# Fitting a nanobody to the helices and loop of a DUF1844 protein

How can one binder suit both a greasy helical surface edged with charges and a loop of prolines, aspartates and exposed backbone? Nonpolar side chains favor burial, while polar groups need partners to replace the water they lose. This site, on a DUF1844 domain-containing protein from Desulfovibrionales, presents both problems. Every structure here, and every gain, loss or tie, is computed rather than measured.

Target sequence: MTDEGKSGCGCGGARGDATPQMPQVTFSTFILSLASSALVQLGEVPDPDTGRISENLLMGKHTIDVLTMLQDKTRACIDDDERRLLDGILYELRMKYVVKAK

Starting nanobody: EVQLVESGGGVVQPGGSLRLSCAASGFDIGNLWLYWYRQAAGIERELIASISPEGTTYYVDSVKGRFTISRDNSENTMYLQMNSLRAEDTGLYYCAALLYDEELQRLRLYWGQGTLVTVSS

The predicted pose of the binder on its target:
């Protein structure tokens, strides 16, 4: 197991690629999964479970708060690509939330 | 380069079957929301089926029981099996994926070019 992570952070490196038949679980794929859920909750894309576009702004805000907590907790561990992804996602979701909550 | 390419469309008799494929390149579909839409002439594009990363599926009532959406993450491909086809199923069929656009720094739906399905005698 290699730990090529950033100094000063307790976040160790994870295992590499998953098997060919299973998708990789990474910080970025987890963040994108949460962001996708937030978009559904904000009514921006169809819910893949129901096919409907509907708004649940309380849940949308909650998911944004989860992403904010992750941003705060991981600030010292994540690389530049992961930081750019998370920052961009939070900016987008917050803007959409403000528009919907008016 | 990010692409979705549909294939498998064609002309089929009522009651027939077709299997549509949506091959993804430039990204991995494994944790993505995936969708099939169709567009009949003069009508807005409508969602007809979707599949979550966990494998939960949705179908609009008009295709329920006749169409089956599936994904094969190892082939990076989504499918739509269409059985018992009817004239009203005629249209352009598009696959879509909810994917992060790095240039725009936001999530958006990416679309394929569409594949034509014609159900006629």
């Amino acid at each position: 197991m290699t730990d090529e992570g950033k100094s000063g952070c307790g976040c160790g490196g994870a295992r590499g690629d998953a098997t060919p038949q299973m998708p990789q679980v990474t910080f970025s794929t987890f963040i994108l999964s949460l962001a996708s859920s937030a978009l559904v909750q904000l009514g921006e894309v169809p819910d893949p479970d129901t096919g409907r576009i509907s708004e649940n702004l309380l849940m949308g805000k909650h998911t944004i708060d989860v992403l904010t907590m992750l941003q705060d907790k991981t600030r010292a561990c994540i690389d530049d690509d992961e930081r750019r992804l998370l920052d961009g996602i939070l900016y987008e979701l917050r803007m959409k939330y403000v528009v919907k909550a008016k | 380069e990010v692409q979705l390419v549909e294939s498998g469309g064609g002309v089929v008799q009522p009651g027939g079957s077709l299997r549509l494929s949506c091959a993804a390149s430039g990204f991995d579909i494994g944790n993505l929301w995936l969708y099939w839409y169709r567009q009949a002439a003069g009508i807005e594009r409508e969602l007809i089926a979707s599949i979550s990363p966990e494998g939960t599926t949705y179908y609009v009532d008009s295709v329920k029981g006749r169409f089956t959406i599936s994904r094969d993450n190892s082939e990076n491909t989504m499918y739509l099996q269409m059985n018992s086809l009817r004239a009203e199923d005629t249209g352009l069929y598009y696959c879509a994926a909810l994917l992060y656009d790095e240039e725009l720094q936001r999530l958006r739906l990416y679309w394929g070019q569409g594949t034509l399905v014609t159900v006629s005698s």

Numbering runs sequentially along each chain, without an antibody scheme. The nanobody's first two binding loops, CDR1 and CDR2, gather around the target loop from V45 to G51, while CDR3 lies mainly against the target's helices. Each round mutates the best design so far, and residues belong to the nanobody unless marked as the target's.

## The proline-bearing loop and the helical edge

Round 1 combines Y35F in CDR1 with S50I in CDR2 and gives a far poorer predicted binder. Y35 and S50 hydrogen-bond to the backbone of target P46 and P48, respectively. Both mutations remove a hydroxyl, and the variant has no reliable placement. Lost hydrogen bonds are a plausible cause, though neither mutation is tested alone.

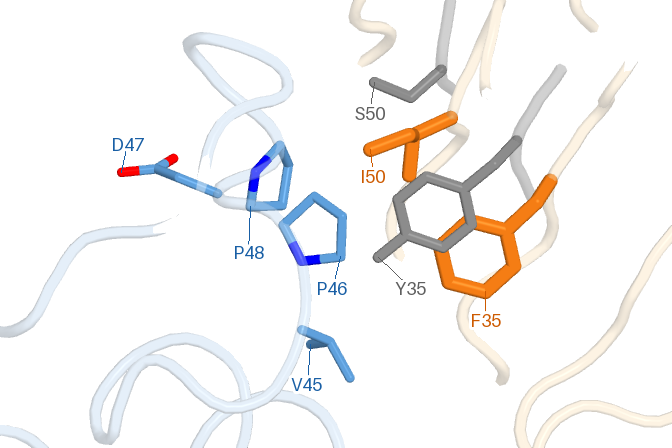
Y35F and S50I beside target V45 to P48, with old side chains gray, new ones orange and target residues blue. Throughout, dashed lines are the polar contacts of just the one model drawn; some don't hold up in repeat predictions, and the text doesn't count them.

Round 2 tries Q105R in CDR3, and predicted binding is about the same. Glutamine only grazes target R84, G88 and E92, whereas arginine hydrogen-bonds to the backbone of target R84. A peripheral bond may gain little over one with water, and Q105 stays.

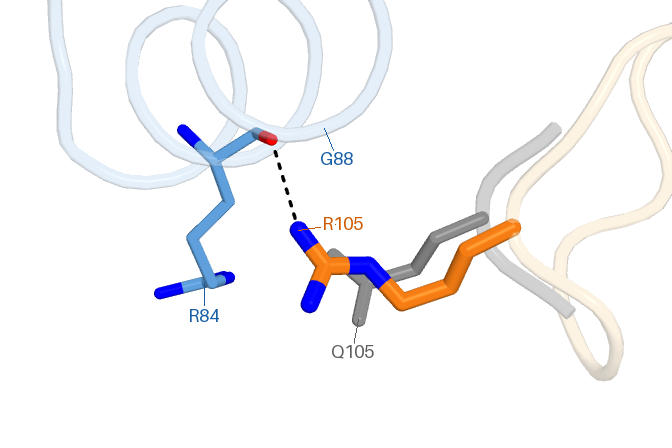
Q105R beside target R84 and G88.

In round 3, I51M and Y58Q in CDR2 make a much poorer predicted binder. I51 has no lasting target contact, but the Y58 ring rests on target D49, T50 and G51. Glutamine lacks that broad face, which may be why the binding pose becomes uncertain, although methionine could also disturb the nanobody itself.

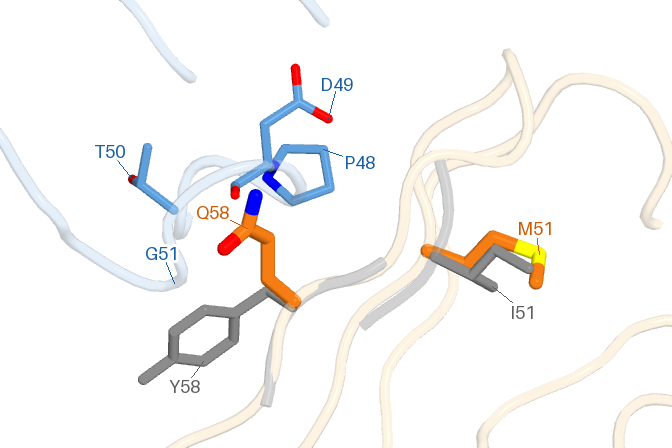
Y58Q and I51M, with the variant laid onto the earlier design's pose, near target P48 to G51.

With Y35W, round 4 yields a far poorer predicted binder. Tryptophan is bulkier and lacks the hydroxyl that can reach the backbone of target P46. No dependable complex emerges, suggesting that being aromatic is not enough here.

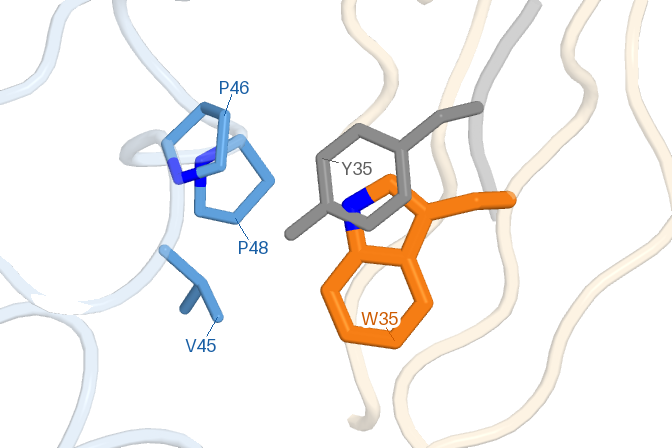
Y35W beside target V45, P46 and P48.

## The hydrophobic helical face and its flanks

Round 5 introduces Y100V in CDR3, a much poorer predicted binder. Tyrosine lies against target L32, L85 and I89, a nonpolar cluster. Valine is hydrophobic but probably too short to span it, and the variant cannot be placed with confidence.

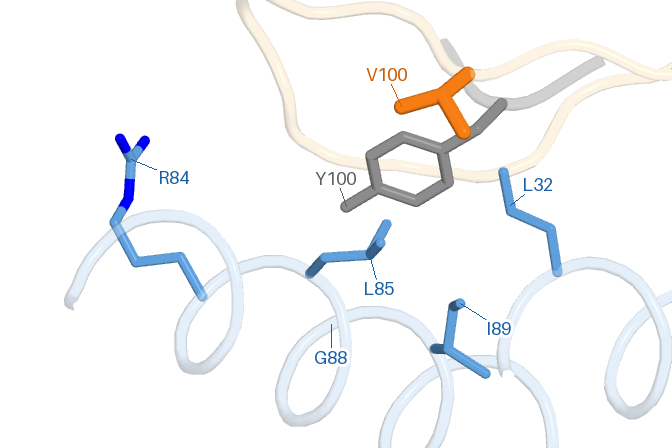
Y100V among target L32, L85 and I89.

N31F in CDR1 makes the design of round 6 a poorer predicted binder. Asparagine hydrogen-bonds to the backbone of target Q24, which a phenyl ring cannot do. That loss may matter in this design, but the new pose is too uncertain to tell.

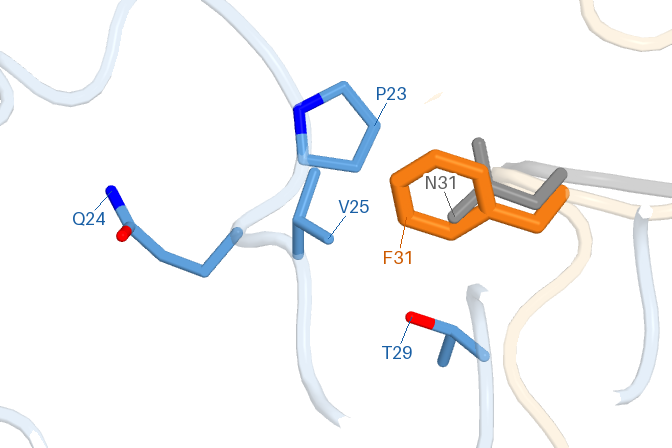
N31F near target P23, Q24, V25 and T29.

Round 7 pairs T57N in CDR2 with L107F in CDR3 and produces a better predicted binder. Position 57 loses its faint touch on target P48. F107 keeps leucine's contacts with target L32, A35 and L39 and its backbone hydrogen bond to target E92, and now also presses against that glutamate, while L98 loses contact with target L39. The ring may cover the surface more fully, but the credit belongs to the pair. Both mutations are carried forward.

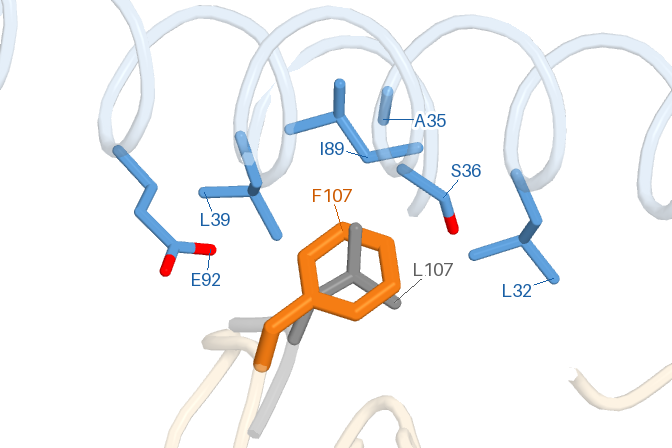
L107F among target L32, A35, L39 and E92.

Round 8 brings R106N and F107W together in CDR3, giving a far poorer predicted binder. Beforehand, R106 leans on target E92, close to the like charge of target K96, and F107 covers the nonpolar patch. The variant has no trustworthy pose, so lost charge and excess bulk both remain possible causes.

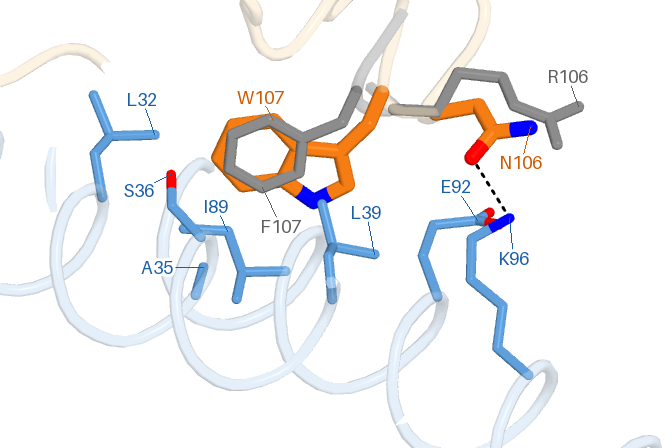
R106N and F107W near target L32, L39, E92 and K96.

## The target loop and the base of CDR3

Y58D, in round 9, leaves a much poorer predicted binder. The ring covering target D49 to G51 gives way to a short acid, and no convincing placement is found. Lost packing probably hurts, and repulsion from target D49 could add to it.

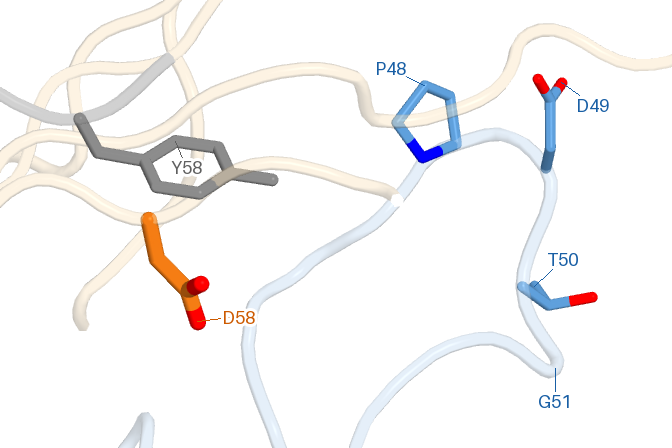
Y58D beside target P48 to G51.

Round 10 makes L99G in CDR3, and the result is a better predicted binder. Neither residue steadily touches the target, but neighboring L98 regains its contact with target L39. Glycine permits backbone angles that leucine disfavors, so it may let CDR3 settle more comfortably. G99 joins the best design so far.

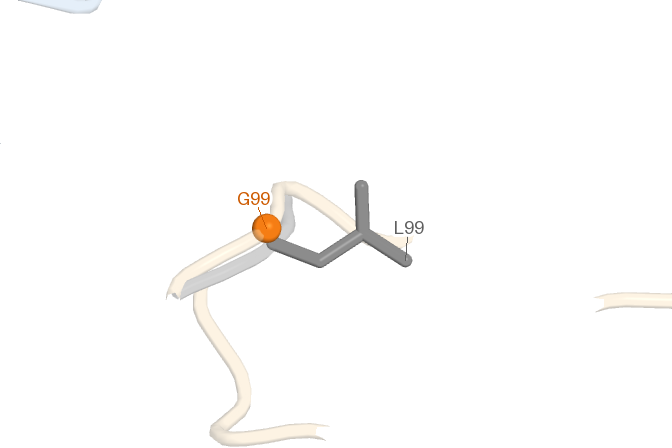
L99G, with no target residue close enough to be drawn.

In round 11, E54G in CDR2 and L98M in CDR3 give a far poorer predicted binder. E54 has no regular partner, while L98 nestles against target S36, L39 and V45. The variant's placement is unresolved. The old contacts cast suspicion on L98M, though this pair cannot establish that.

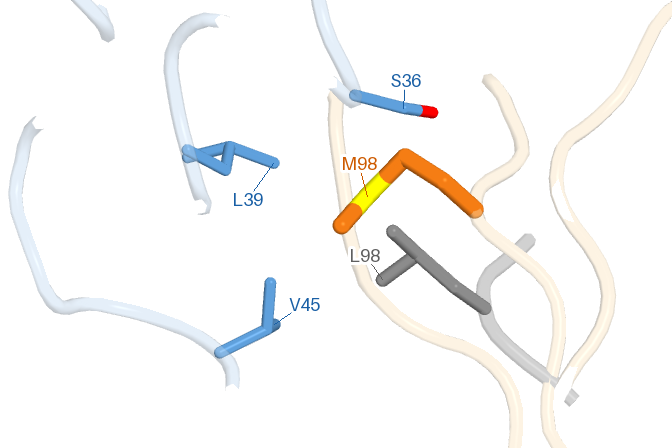
L98M beside target S36, L39 and V45.

## The charged rim and the aromatic contacts

Round 12 returns to Q105R and gives an equally good predicted binder. By now glutamine already touches target R84 and hydrogen-bonds to its backbone. Arginine does the same while bringing two positive charges together, and N31 gains a contact with target P23. The mutation is not kept.

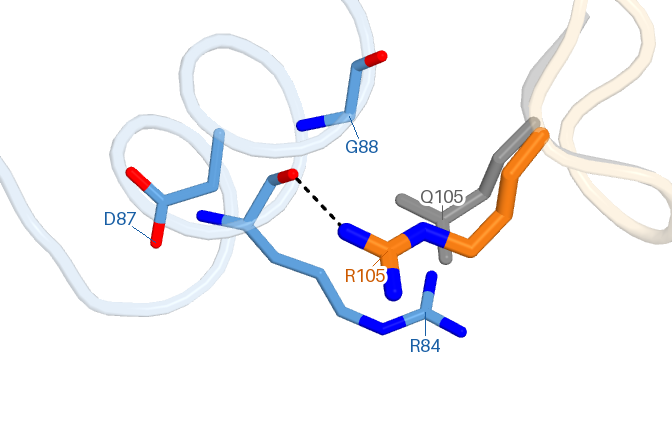
Q105R near target R84, D87 and G88.

Round 13 retries Y35W on the updated design, which becomes a poorer predicted binder. The ring's contact shifts from target P46 to P48. Y37 gains a hydrogen bond to the backbone of target G51, L47 meets target T50 and L109 meets target P46, but Y58 loses target T50 and G51. The larger ring appears to rearrange the grip on the loop at a cost the new contacts do not repay.

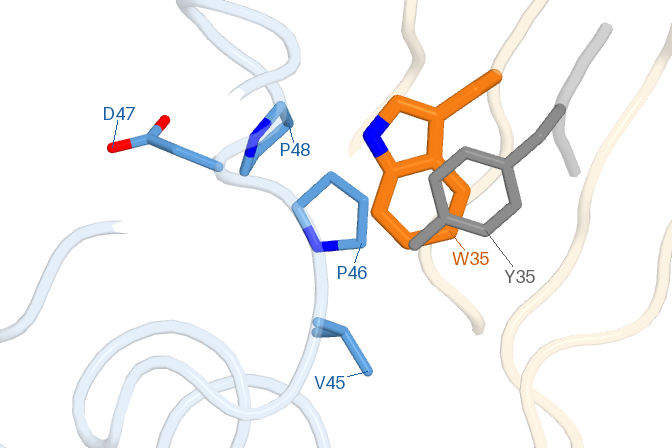
Y35W beside target V45 to P48.

Y58L in round 14 is a much poorer predicted binder. Leucine is nonpolar, yet no reliable pose remains once it replaces the ring on target D49 to G51. Taken with the glutamine and aspartate variants, this suggests that the loop favors a broad, flat partner.

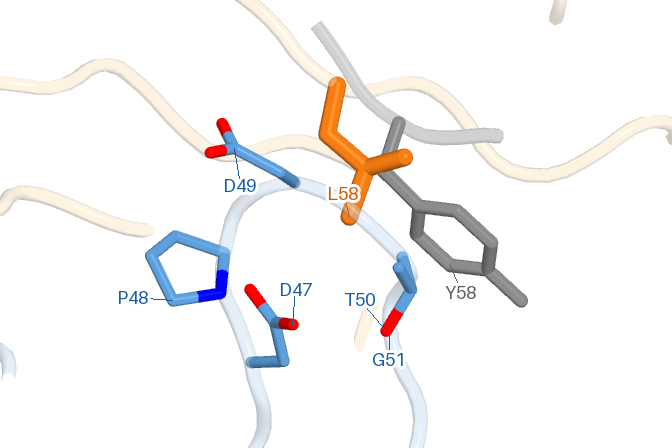
Y58L beside target D47 to G51.

Round 15 combines T56S in CDR2 with the reversion F107L, leaving predicted binding essentially unchanged. S56 hydrogen-bonds to target D49, where threonine had no steady contact. L107 keeps the nonpolar patch and backbone bond, trading packing against target E92 for target I89, and N31 meets target P23. Either leucine is nearly as suitable or serine offsets its cost. T56 and F107 stay.

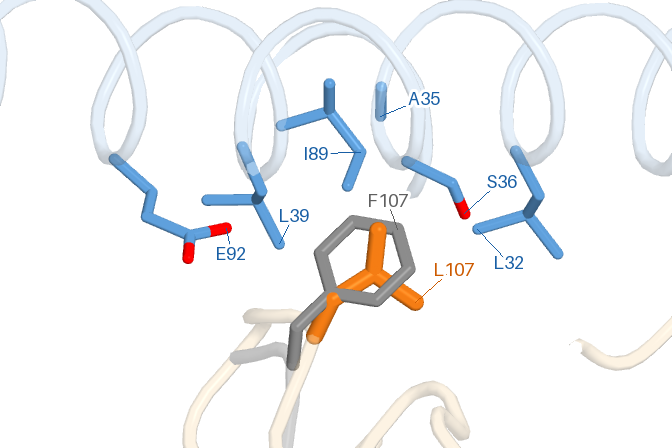
F107L among target L32, A35, L39, I89 and E92.

## CDR3 along the helices

Round 16 tests L98M alone and yields a far poorer predicted binder. Leucine's fit against target S36, L39 and V45 gives way to an uncertain pose. This mutation is therefore damaging without E54G, perhaps because a longer, flexible chain cannot reproduce leucine's branched shape.

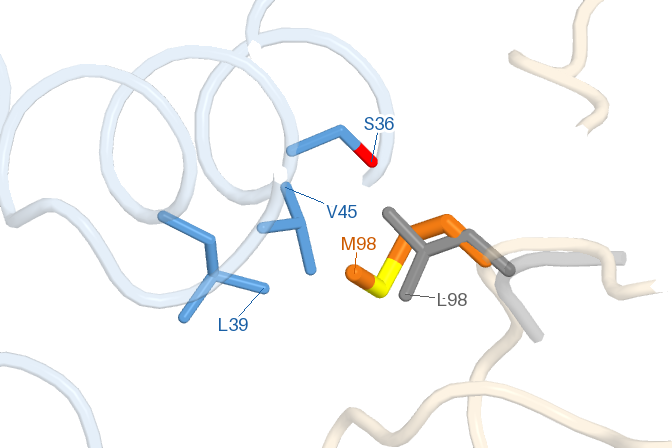
L98M near target S36, L39 and V45.

R106N by itself, in round 17, makes a much poorer predicted binder. Asparagine still touches target E92 and even hydrogen-bonds to target K96. However, F107 loses its backbone bond to target E92 while gaining contact with target I89. That bond, and arginine's positive charge beside the glutamate, may be worth more than the replacements.

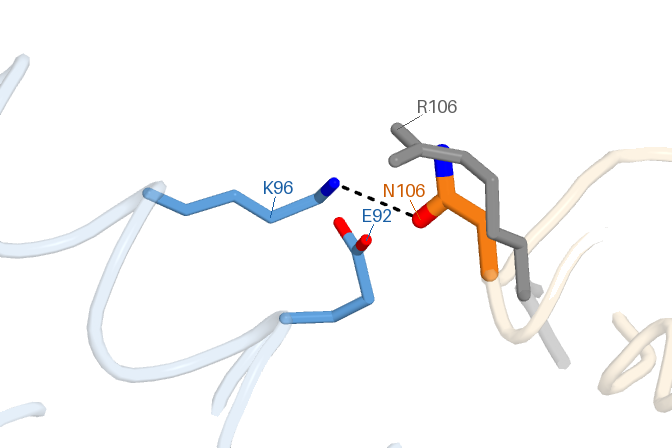
R106N beside target E92 and K96.

## CDR1 between helix and loops

Round 18 places W33P in CDR1 and gives a better predicted binder. Tryptophan touches target V40 and P48, whereas proline touches target S36 and P48. S52 now reaches target P48 too, while N31 loses target T29. The small, rigid ring may let the surfaces approach or steady CDR1. P33 is carried forward.

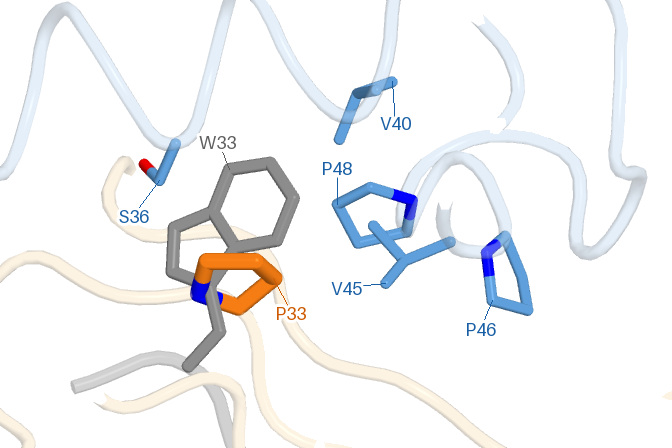
W33P near target S36, V40 and P48.

With G30S and N31F in CDR1, round 19 produces a comparable predicted binder. The old residues only brush the target. S30 rests on target P23, and F31 meets target V25 and T29 while its backbone hydrogen-bonds to target S33. Unlike in round 6, N31 has no bond to target Q24 to lose, which may explain the tolerance, as may S30. The contacts do not reveal why there is no gain, and neither mutation is kept.

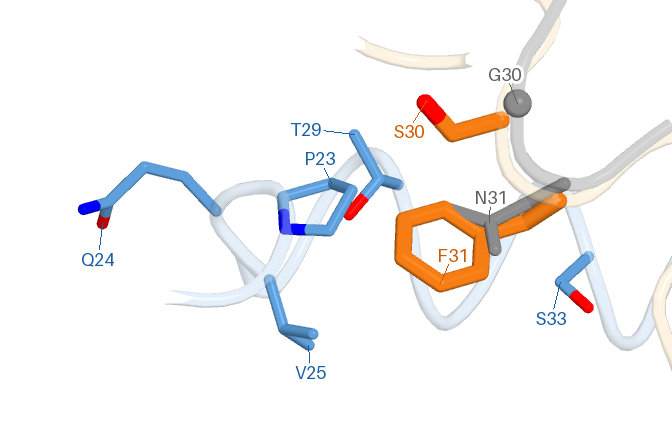
G30S and N31F near target P23, V25, T29 and S33.

## The interface as a whole

The best design overall comes from round 18. It carries W33P, T57N, L99G and L107F and is a far better predicted binder than the start, with a confidently modelled interface.

Final nanobody: EVQLVESGGGVVQPGGSLRLSCAASGFDIGNLPLYWYRQAAGIERELIASISPEGTNYYVDSVKGRFTISRDNSENTMYLQMNSLRAEDTGLYYCAALGYDEELQRFRLYWGQGTLVTVSS

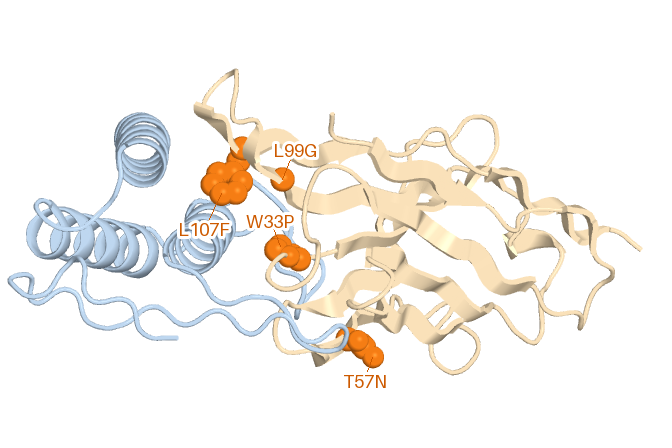
The whole final complex, with the target pale blue, the binder pale orange and side chains that differ from the start as orange spheres.

At the target loop, the predictions favor hydroxyl-bearing Y35 and S50 for bonding to the backbone, a flat ring at Y58, and compact proline at position 33. Along the helices, they favor branched L98, the long aromatic reach of Y100, and phenylalanine or possibly leucine at 107. R106 suits its place beside target E92, and glycine at 99 seems to help indirectly.

The predictions argue against removing both hydroxyls at 35 and 50, enlarging Y35, giving up the rings at 58 or 100, putting methionine at 98, or shortening R106 to asparagine. Added peripheral contacts at 30, 31 and 105 bring no clear predicted gain. What this target appears to want is closely fitted nonpolar surfaces with the backbone hydrogen bonds at the heart of the interface preserved.